The target is the enamine deaminase RidA from Pseudomonadota.

Target sequence: MPVTFANPAGVHAPGSRYSHAALVEGPGRRLVISGQIGVAPDGTVLPAGEDQIRQAIANLGAILSAHGMGPANIVKLGVFLTDRALIPVWRAEREKFLGTLAPTSTLLLVAGLADPRFVFEVEAEAVG

Starting nanobody, numbered sequentially along the chain: EVQLVESGGGLVQAGGSLRLSCVASGIGYRMDFMAWYRQPPGNERDWVATIYDDIPNYADSVKGRFTVSRDNAKNTLYLQMNSLEPEDTATYYCWDITRKIWGQGTLVTVSS

Modelled complex:
């Protein structure tokens, strides 16, 4: 299933490592992934924001792997933070997780997540 | 050029244990995002475990019995397999998720 990432010249260039569009064509599988939060497999909510981010990424990686996919299959990320100070932390973890990959992405600061202990949530869509 | 080489497979009786290793070639290589897969005879590859940084996740079929870990100083990924069952018989592969590199596989046979 071919995916073409694009940043059309008539649109302001992305300010970070993401793409404006992903065109998905042809036959294949589409994996839509619910928002992942910083909850360990035993149900523990991790107290530090950096640890929540790493756990959410690990959960996302496990879901992708369970379907024979990886970060290169991601076409869309939705990223939700409750604290602006965590944006640089997310960007560092994103670089480790994605390397040079630049899927489409939305990053928001939100007033809260479903539980007040959660400070980070990431959802994704992957194809492949 | 990075290569992944698995070892530690073999024949073991049900209830037994094995420790698999996956060694990466290459100076400066980091195993930040790794997985174990297995391919039972005549079947497709199934996910077994992932490790992101030091954070592991496991397939339901192996949870509580298998432990994934890594030692970046030795460029080595491990899979400790305990309480082995005949259904665990497969060729086990390590996988670098980010770089899309498979190892060659190591055969584990669990006899009843």
């Amino acid at each position: 299933m071919p995916v073409t990432f694009a940043n059309p010249a008539g649109v302001h260039a992305p300010g970070s490592r993401y793409s404006h569009a992903a065109l998905v064509e042809g036959p294949g599988r589409r994996l839509v992934i619910s928002g992942q939060i910083g909850v360990a497999p035993d149900g523990t909510v991790l107290p530090a924001g950096e640890d929540q981010i790493r756990q959410a990424i690990a959960n996302l990686g496990a879901i992708l792997s369970a379907h024979g996919m990886g970060p290169a299959n991601i076409v869309k990320l939705g990223v939700f933070l409750t604290d602006r100070a965590l944006i640089p932390v997310w960007r560092a973890e994103r670089e480790k997780f994605l390397g040079t990959l630049a899927p489409t992405s939305t990053l928001l600061l939100v007033a809260g997540l479903a539980d007040p202990r959660f400070v980070f949530e990431v959802e994704a869509e992957a194809v492949g | 050029e990075v290569q992944l080489v698995e070892s530690g497979g073999g024949l073991v009786q049900a209830g037994g244990s094995l420790r698999l290793s996956c060694v990466a070639s290459g100076i400066g290589y980091r195993m930040d995002f790794m997985a174990w897969y297995r391919q039972p005879p005549g079947n497709e590859r199934d996910w077994v475990a992932t490790i992101y940084d030091d954070i592991p996740n496991y397939a339901d079929s192996v949870k509580g019995r298998f432990t994934v870990s890594r030692d970046n100083a030795k460029n080595t990924l491990y899979l400790q397999m305990n309480s082995l069952e005949p259904e665990d018989t497969a060729t086990y592969y390590c996988w670098d998720i980010t770089r899309k590199i498979w190892g060659q596989g190591t055969l584990v046979t669990v006899s009843s």

All structures and binding effects here come from calculation, not from experiment.

## Round 1: F33W and Y52Q

The binder's F33, in CDR1, rests against target G61, P71 and F97. Its Y52, in CDR2, lies against target R54, I57, A58 and F97 and hydrogen-bonds to E93, including its backbone.

Together the changes are predicted to impair binding severely. No reliable complex emerges. Tryptophan may crowd its site, or glutamine may miss the ring's packing, but the pair cannot separate these explanations. The starting design remains the incumbent.

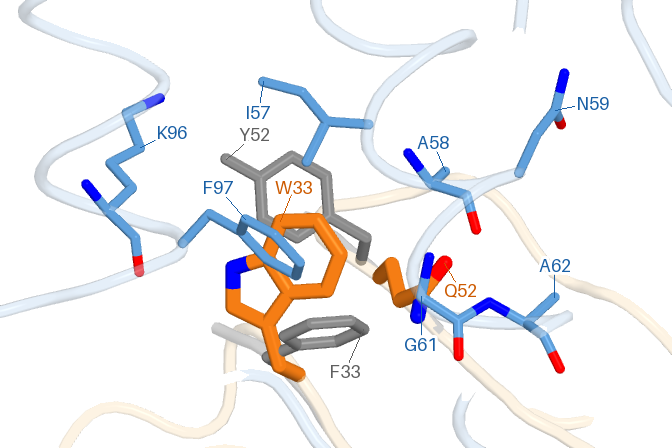
F33W and Y52Q near target I57, G61, K96 and F97, with old side chains gray, new ones orange and target residues blue. The close-ups each come from a single predicted structure, whose polar contacts are dashed; a bond that most other predictions lack is treated as absent in the text.

## Round 2: D32Y

D32, in CDR1, only grazes target K96.

Predicted affinity rises, and D32Y joins the incumbent. The tyrosine lies against K96, probably giving the lysine's hydrocarbon stem a broader surface than aspartate could. Elsewhere, binder D54 gains a salt bridge to target R54, and binder T98 meets target L98.

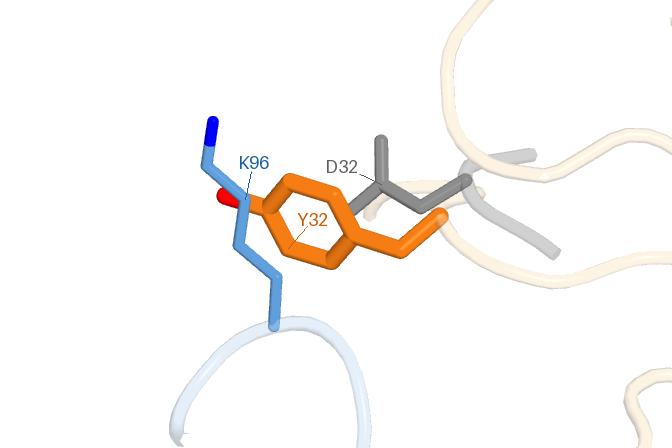
D32Y beside target K96.

## Round 3: I55T and P56F

In CDR2, I55 contacts target R54, Q55 and A58, while P56 just brushes target P41.

The calculation strongly disfavors the pair. T55 keeps only A58, and F56 hardly reaches P41. Binder T50 gains a hydrogen bond to target S65, but binder Y52 loses R54, K96 and a hydrogen bond to E93. Either change could be unsettling the loop.

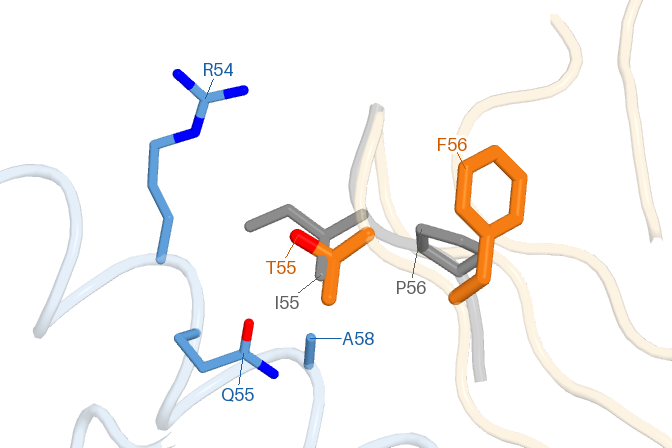
I55T and P56F with target R54, Q55 and A58.

## Round 4: K100N

K100, in CDR3, leans on target A72.

This change is expected to hurt. Asparagine makes no lasting contact, and binder T98 leaves target L98. The shorter side chain probably lacks the reach of lysine.

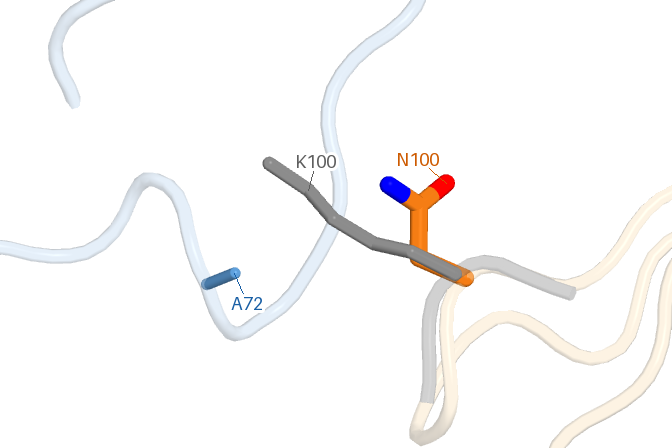
K100N near target A72.

## Round 5: D54Q and I55W

Binder D54 forms a salt bridge with target R54, and binder I55 sits against target R54, Q55 and A58.

Predicted affinity falls steeply, and the model finds no dependable placement. The lost charge, the bulky indole against the helix, or both could be responsible.

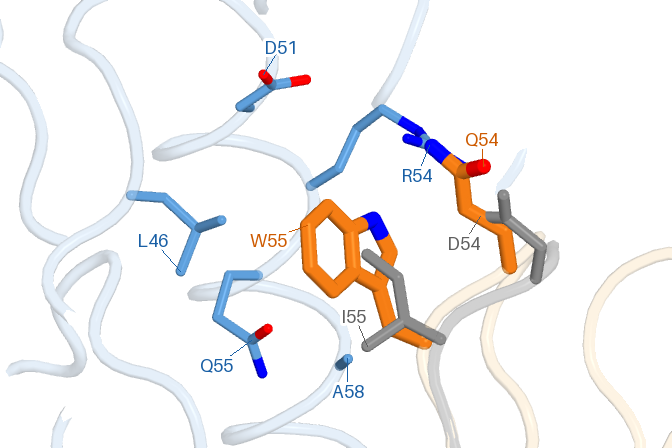
D54Q and I55W, overlaid on the earlier design's pose, near target L46, D51, R54, Q55 and A58.

## Round 6: N57Y

N57, in CDR2, touches target A62.

The change is predicted to diminish binding greatly. Yet tyrosine contacts target P41, A58, N59 and A62 and hydrogen-bonds to Q55 and N59, while binder T50 bonds to S65. Meanwhile, packing is lost between framework Y37 and target S65, framework W47 and target A62, and binder Y52 and target R54. The rigid ring may win its contacts by shifting the rest of the binder.

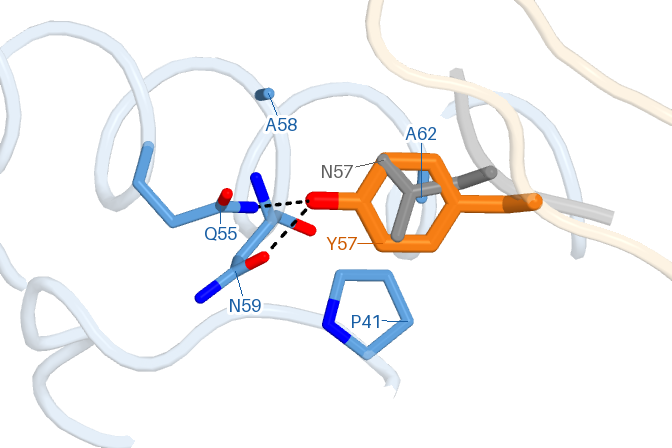
N57Y among target P41, Q55, A58, N59 and A62.

## Round 7: F33V

Binder F33 covers target G61, P71 and F97.

Valine here is expected to hurt badly, and no convincing complex forms. It is hydrophobic, but probably too short to fill the space that glycine leaves open on the target's helix.

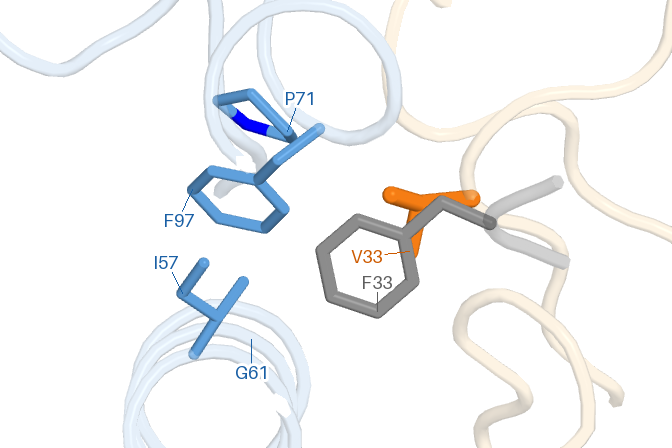
F33V facing target I57, G61, P71 and F97.

## Round 8: Y52W

In the incumbent, Y52 touches target R54, I57, A58, K96 and F97 and hydrogen-bonds to E93.

Tryptophan is heavily disfavored by the calculation, which leaves the binder's position uncertain. Aromatic character alone seems insufficient: the indole is wider and lacks tyrosine's hydroxyl.

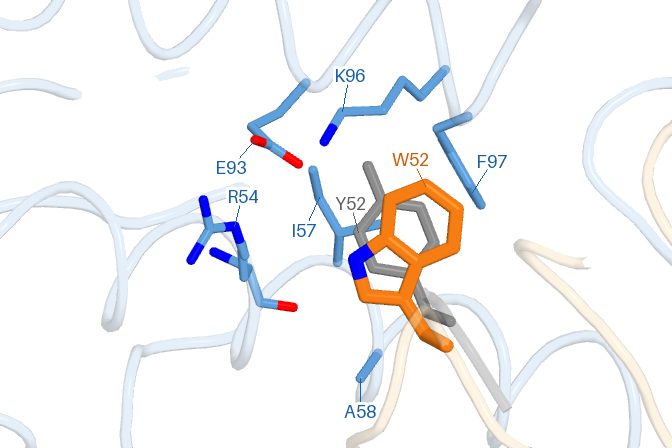
Y52W amid target R54, I57, A58, E93, K96 and F97.

## Round 9: D53G

D53, in CDR2, lies against target R54 and forms salt bridges with it and K96.

Predicted affinity is about unchanged, so the incumbent stays. Glycine makes no stable contact, and both the binder's D54 salt bridge and its Y52 contact with K96 disappear. These charge pairs may contribute little overall, perhaps because water competes for them.

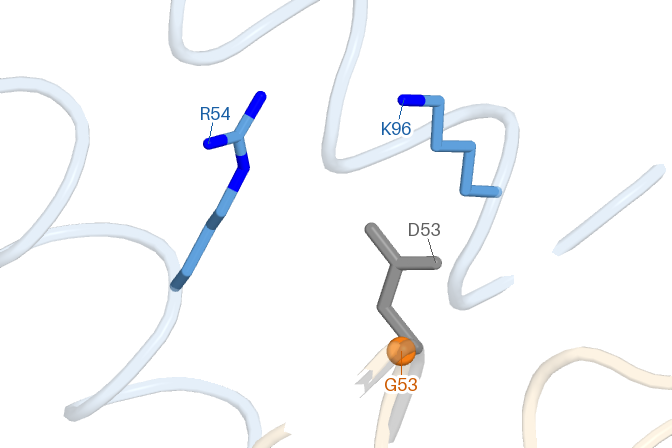
D53G near target R54 and K96.

## Round 10: Y52T

This change replaces the ring that spans target I57 and F97 and bonds to E93.

It is predicted to impair binding drastically, with no trustworthy pose. Threonine keeps a hydroxyl, but presumably can neither carry it to E93 nor fill the site.

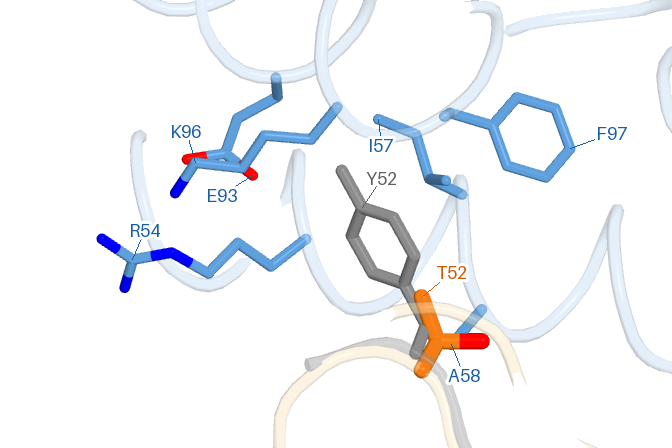
Y52T facing target R54, I57, A58, E93, K96 and F97.

## Round 11: Y52P and I55V

Binder Y52 and I55 share target R54 and A58, with Y52 also bonding to E93.

The pair is expected to hurt greatly, and the complex cannot be placed with confidence. Proline removes the ring and constrains the backbone. Earlier results at position 52 make it the likelier cause, though I55V is not tested alone.

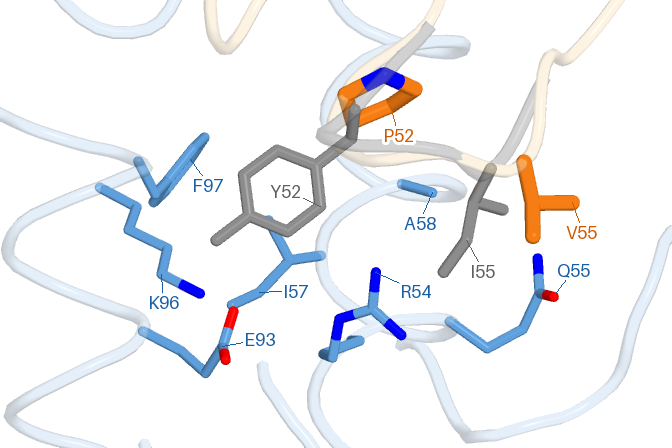
Y52P and I55V, overlaid on the earlier design's pose, near target R54, Q55, A58, E93 and F97.

## Round 12: R30K and W95F

R30, in CDR1, has no persistent target contact, and W95, in CDR3, skims target G68 and M69.

The two changes are predicted to boost binding, and both enter the incumbent. Neither new residue holds a target contact, although binder F33 now reaches target I57. The contacts do not clearly explain the gain, and neither change can be credited alone.

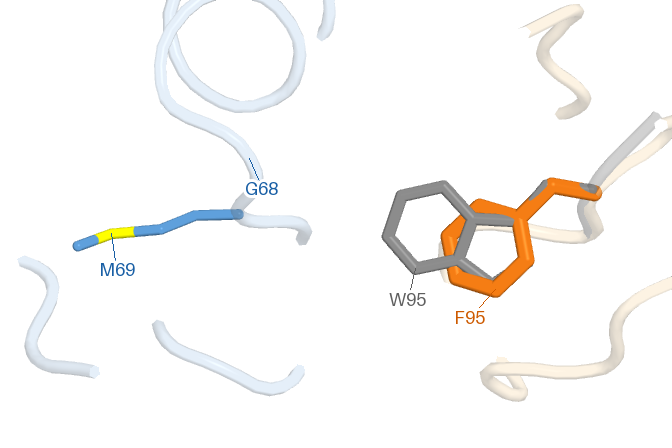
W95F near target G68 and M69.

## Round 13: F33M

Binder F33 now meets target I57, G61, P71 and F97.

With methionine, predicted affinity falls. M33 keeps I57, G61 and F97 but misses P71, while binder T50 bonds to target S65 and binder I97 touches target G70. A flexible chain seems to fill this site better than valine, but less well than a flat ring.

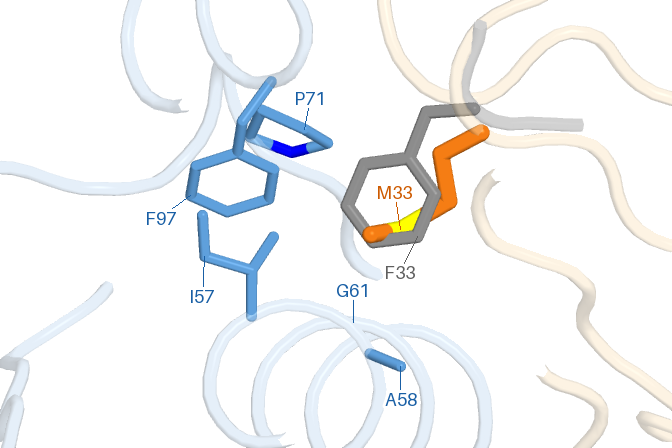
F33M with target I57, A58, G61, P71 and F97.

## Round 14: Y32I and P56L

Binder Y32 rests on target K96, and binder P56 is at the fringe of target P41.

The calculation disfavors this pair. I32 still meets K96, L56 remains marginal, and binder F33 loses target I57. The cost could come from losing either the aromatic face or proline's restraint on the loop.

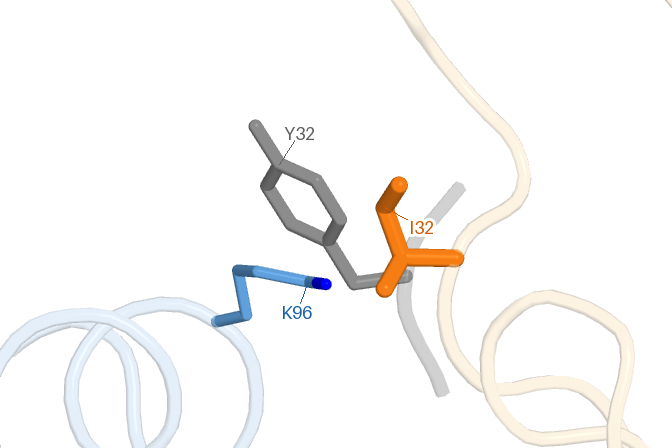
Y32I beside target K96.

## Round 15: I97G

I97, in CDR3, sits against target P71.

Glycine is predicted to improve binding and is carried into the incumbent. Its backbone hydrogen-bonds to the backbone of target A72. Binder T98 takes up P71 and binder Y37 gains target G68, though F33 loses I57. Removing the side chain probably lets the loop settle closer.

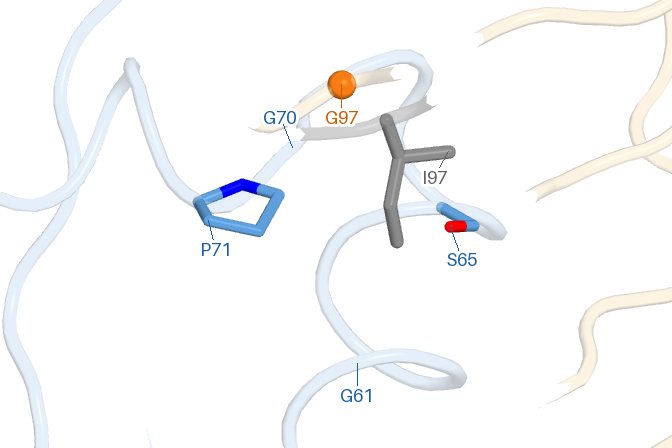
I97G near target G61, S65, G70 and P71.

## Round 16: N57R and K100N

Binder N57 touches target A62, and binder K100 touches target A72.

Together they are expected to make little difference, and neither is kept. R57 contacts target P41, A58 and A62 and hydrogen-bonds to Q55 and N59, while N100 scarcely reaches A72. Binder T50 bonds to S65, but Y52 loses R54 and T98 loses P71.

Unlike tyrosine, flexible arginine leaves the framework packing intact. It may offset a cost from K100N, although that cost appeared in an earlier incumbent.

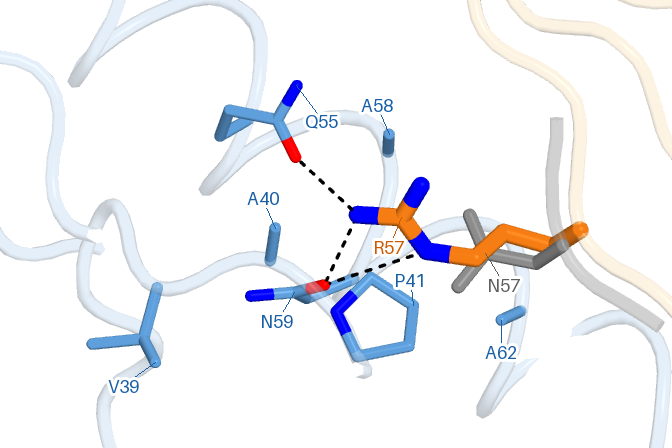
N57R among target P41, Q55, A58, N59 and A62.

## Round 17: Y52K

Binder Y52 still packs between the target's helices and bonds to E93.

Predicted affinity falls sharply with lysine, and no credible pose remains. Lysine could in principle pair with E93, but it lacks the ring and brings positive charge near target R54 and K96.

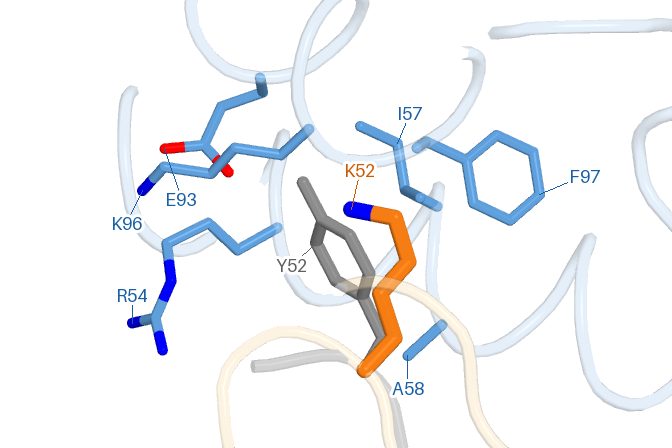
Y52K, overlaid on the earlier design's pose, amid target R54, I57, A58, E93, K96 and F97.

## Round 18: G97Y

Binder G97 makes a backbone hydrogen bond with target A72.

Tyrosine is predicted to diminish binding substantially. It contacts target G70 and P71 and hydrogen-bonds to S65, but the A72 bond is gone. Framework Y37 also loses its backbone bond to S65 and its packing on S65 and G68. As with isoleucine, bulk here probably prevents a close approach.

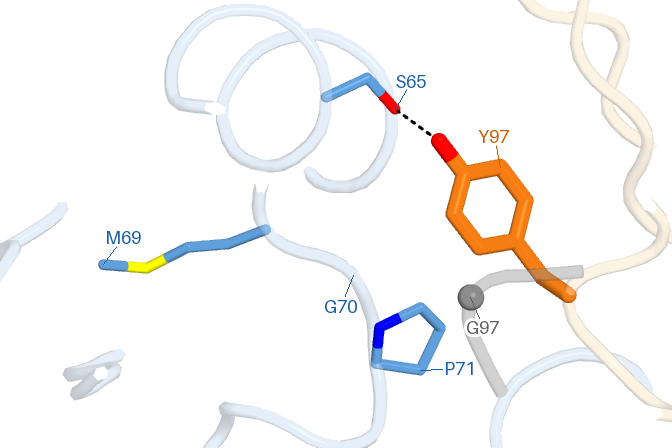
G97Y with target S65, M69, G70 and P71.

## What the predictions favor

The best design carries R30K, D32Y, W95F and I97G. It has a confidently modelled interface and is predicted to bind far better than the start.

Final sequence: EVQLVESGGGLVQAGGSLRLSCVASGIGYKMYFMAWYRQPPGNERDWVATIYDDIPNYADSVKGRFTVSRDNAKNTLYLQMNSLEPEDTATYYCFDGTRKIWGQGTLVTVSS

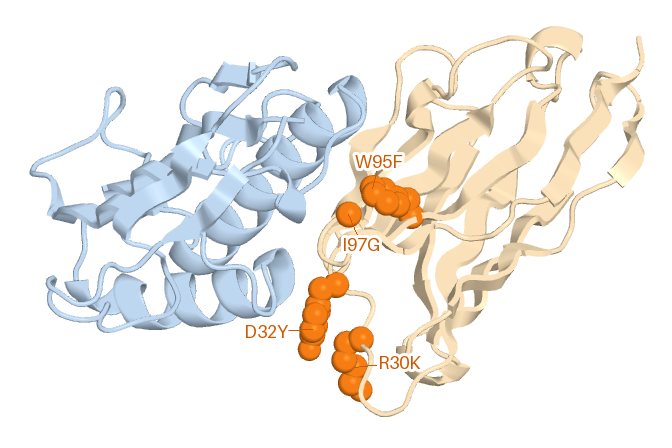
The final complex, with the target pale blue, the binder pale orange and the side chains that differ from the start as orange spheres.

The predictions favor an aromatic core on the binder. Position 52 suits tyrosine, which packs around target I57 and F97 while bonding to E93, and every variant replacing it is strongly disfavored. Position 33 suits phenylalanine over target G61, P71 and F97. Tyrosine at 32 adds cover for target K96.

In CDR3, the calculation prefers glycine at 97, whose backbone meets target A72, and lysine over asparagine at 100. Binder T98 packs against target P71, L98 and L101 and bonds to the backbone of F97. In CDR2, I55 and P56 are reasonable to keep, though they change only in pairs, and the salt bridges of D53 appear dispensable.

Above all, the predictions argue against altering Y52, shrinking F33, or placing tyrosine at 57 or 97. New contacts there do not appear to repay disturbing framework Y37 and W47 on the target helix around A62 and S65.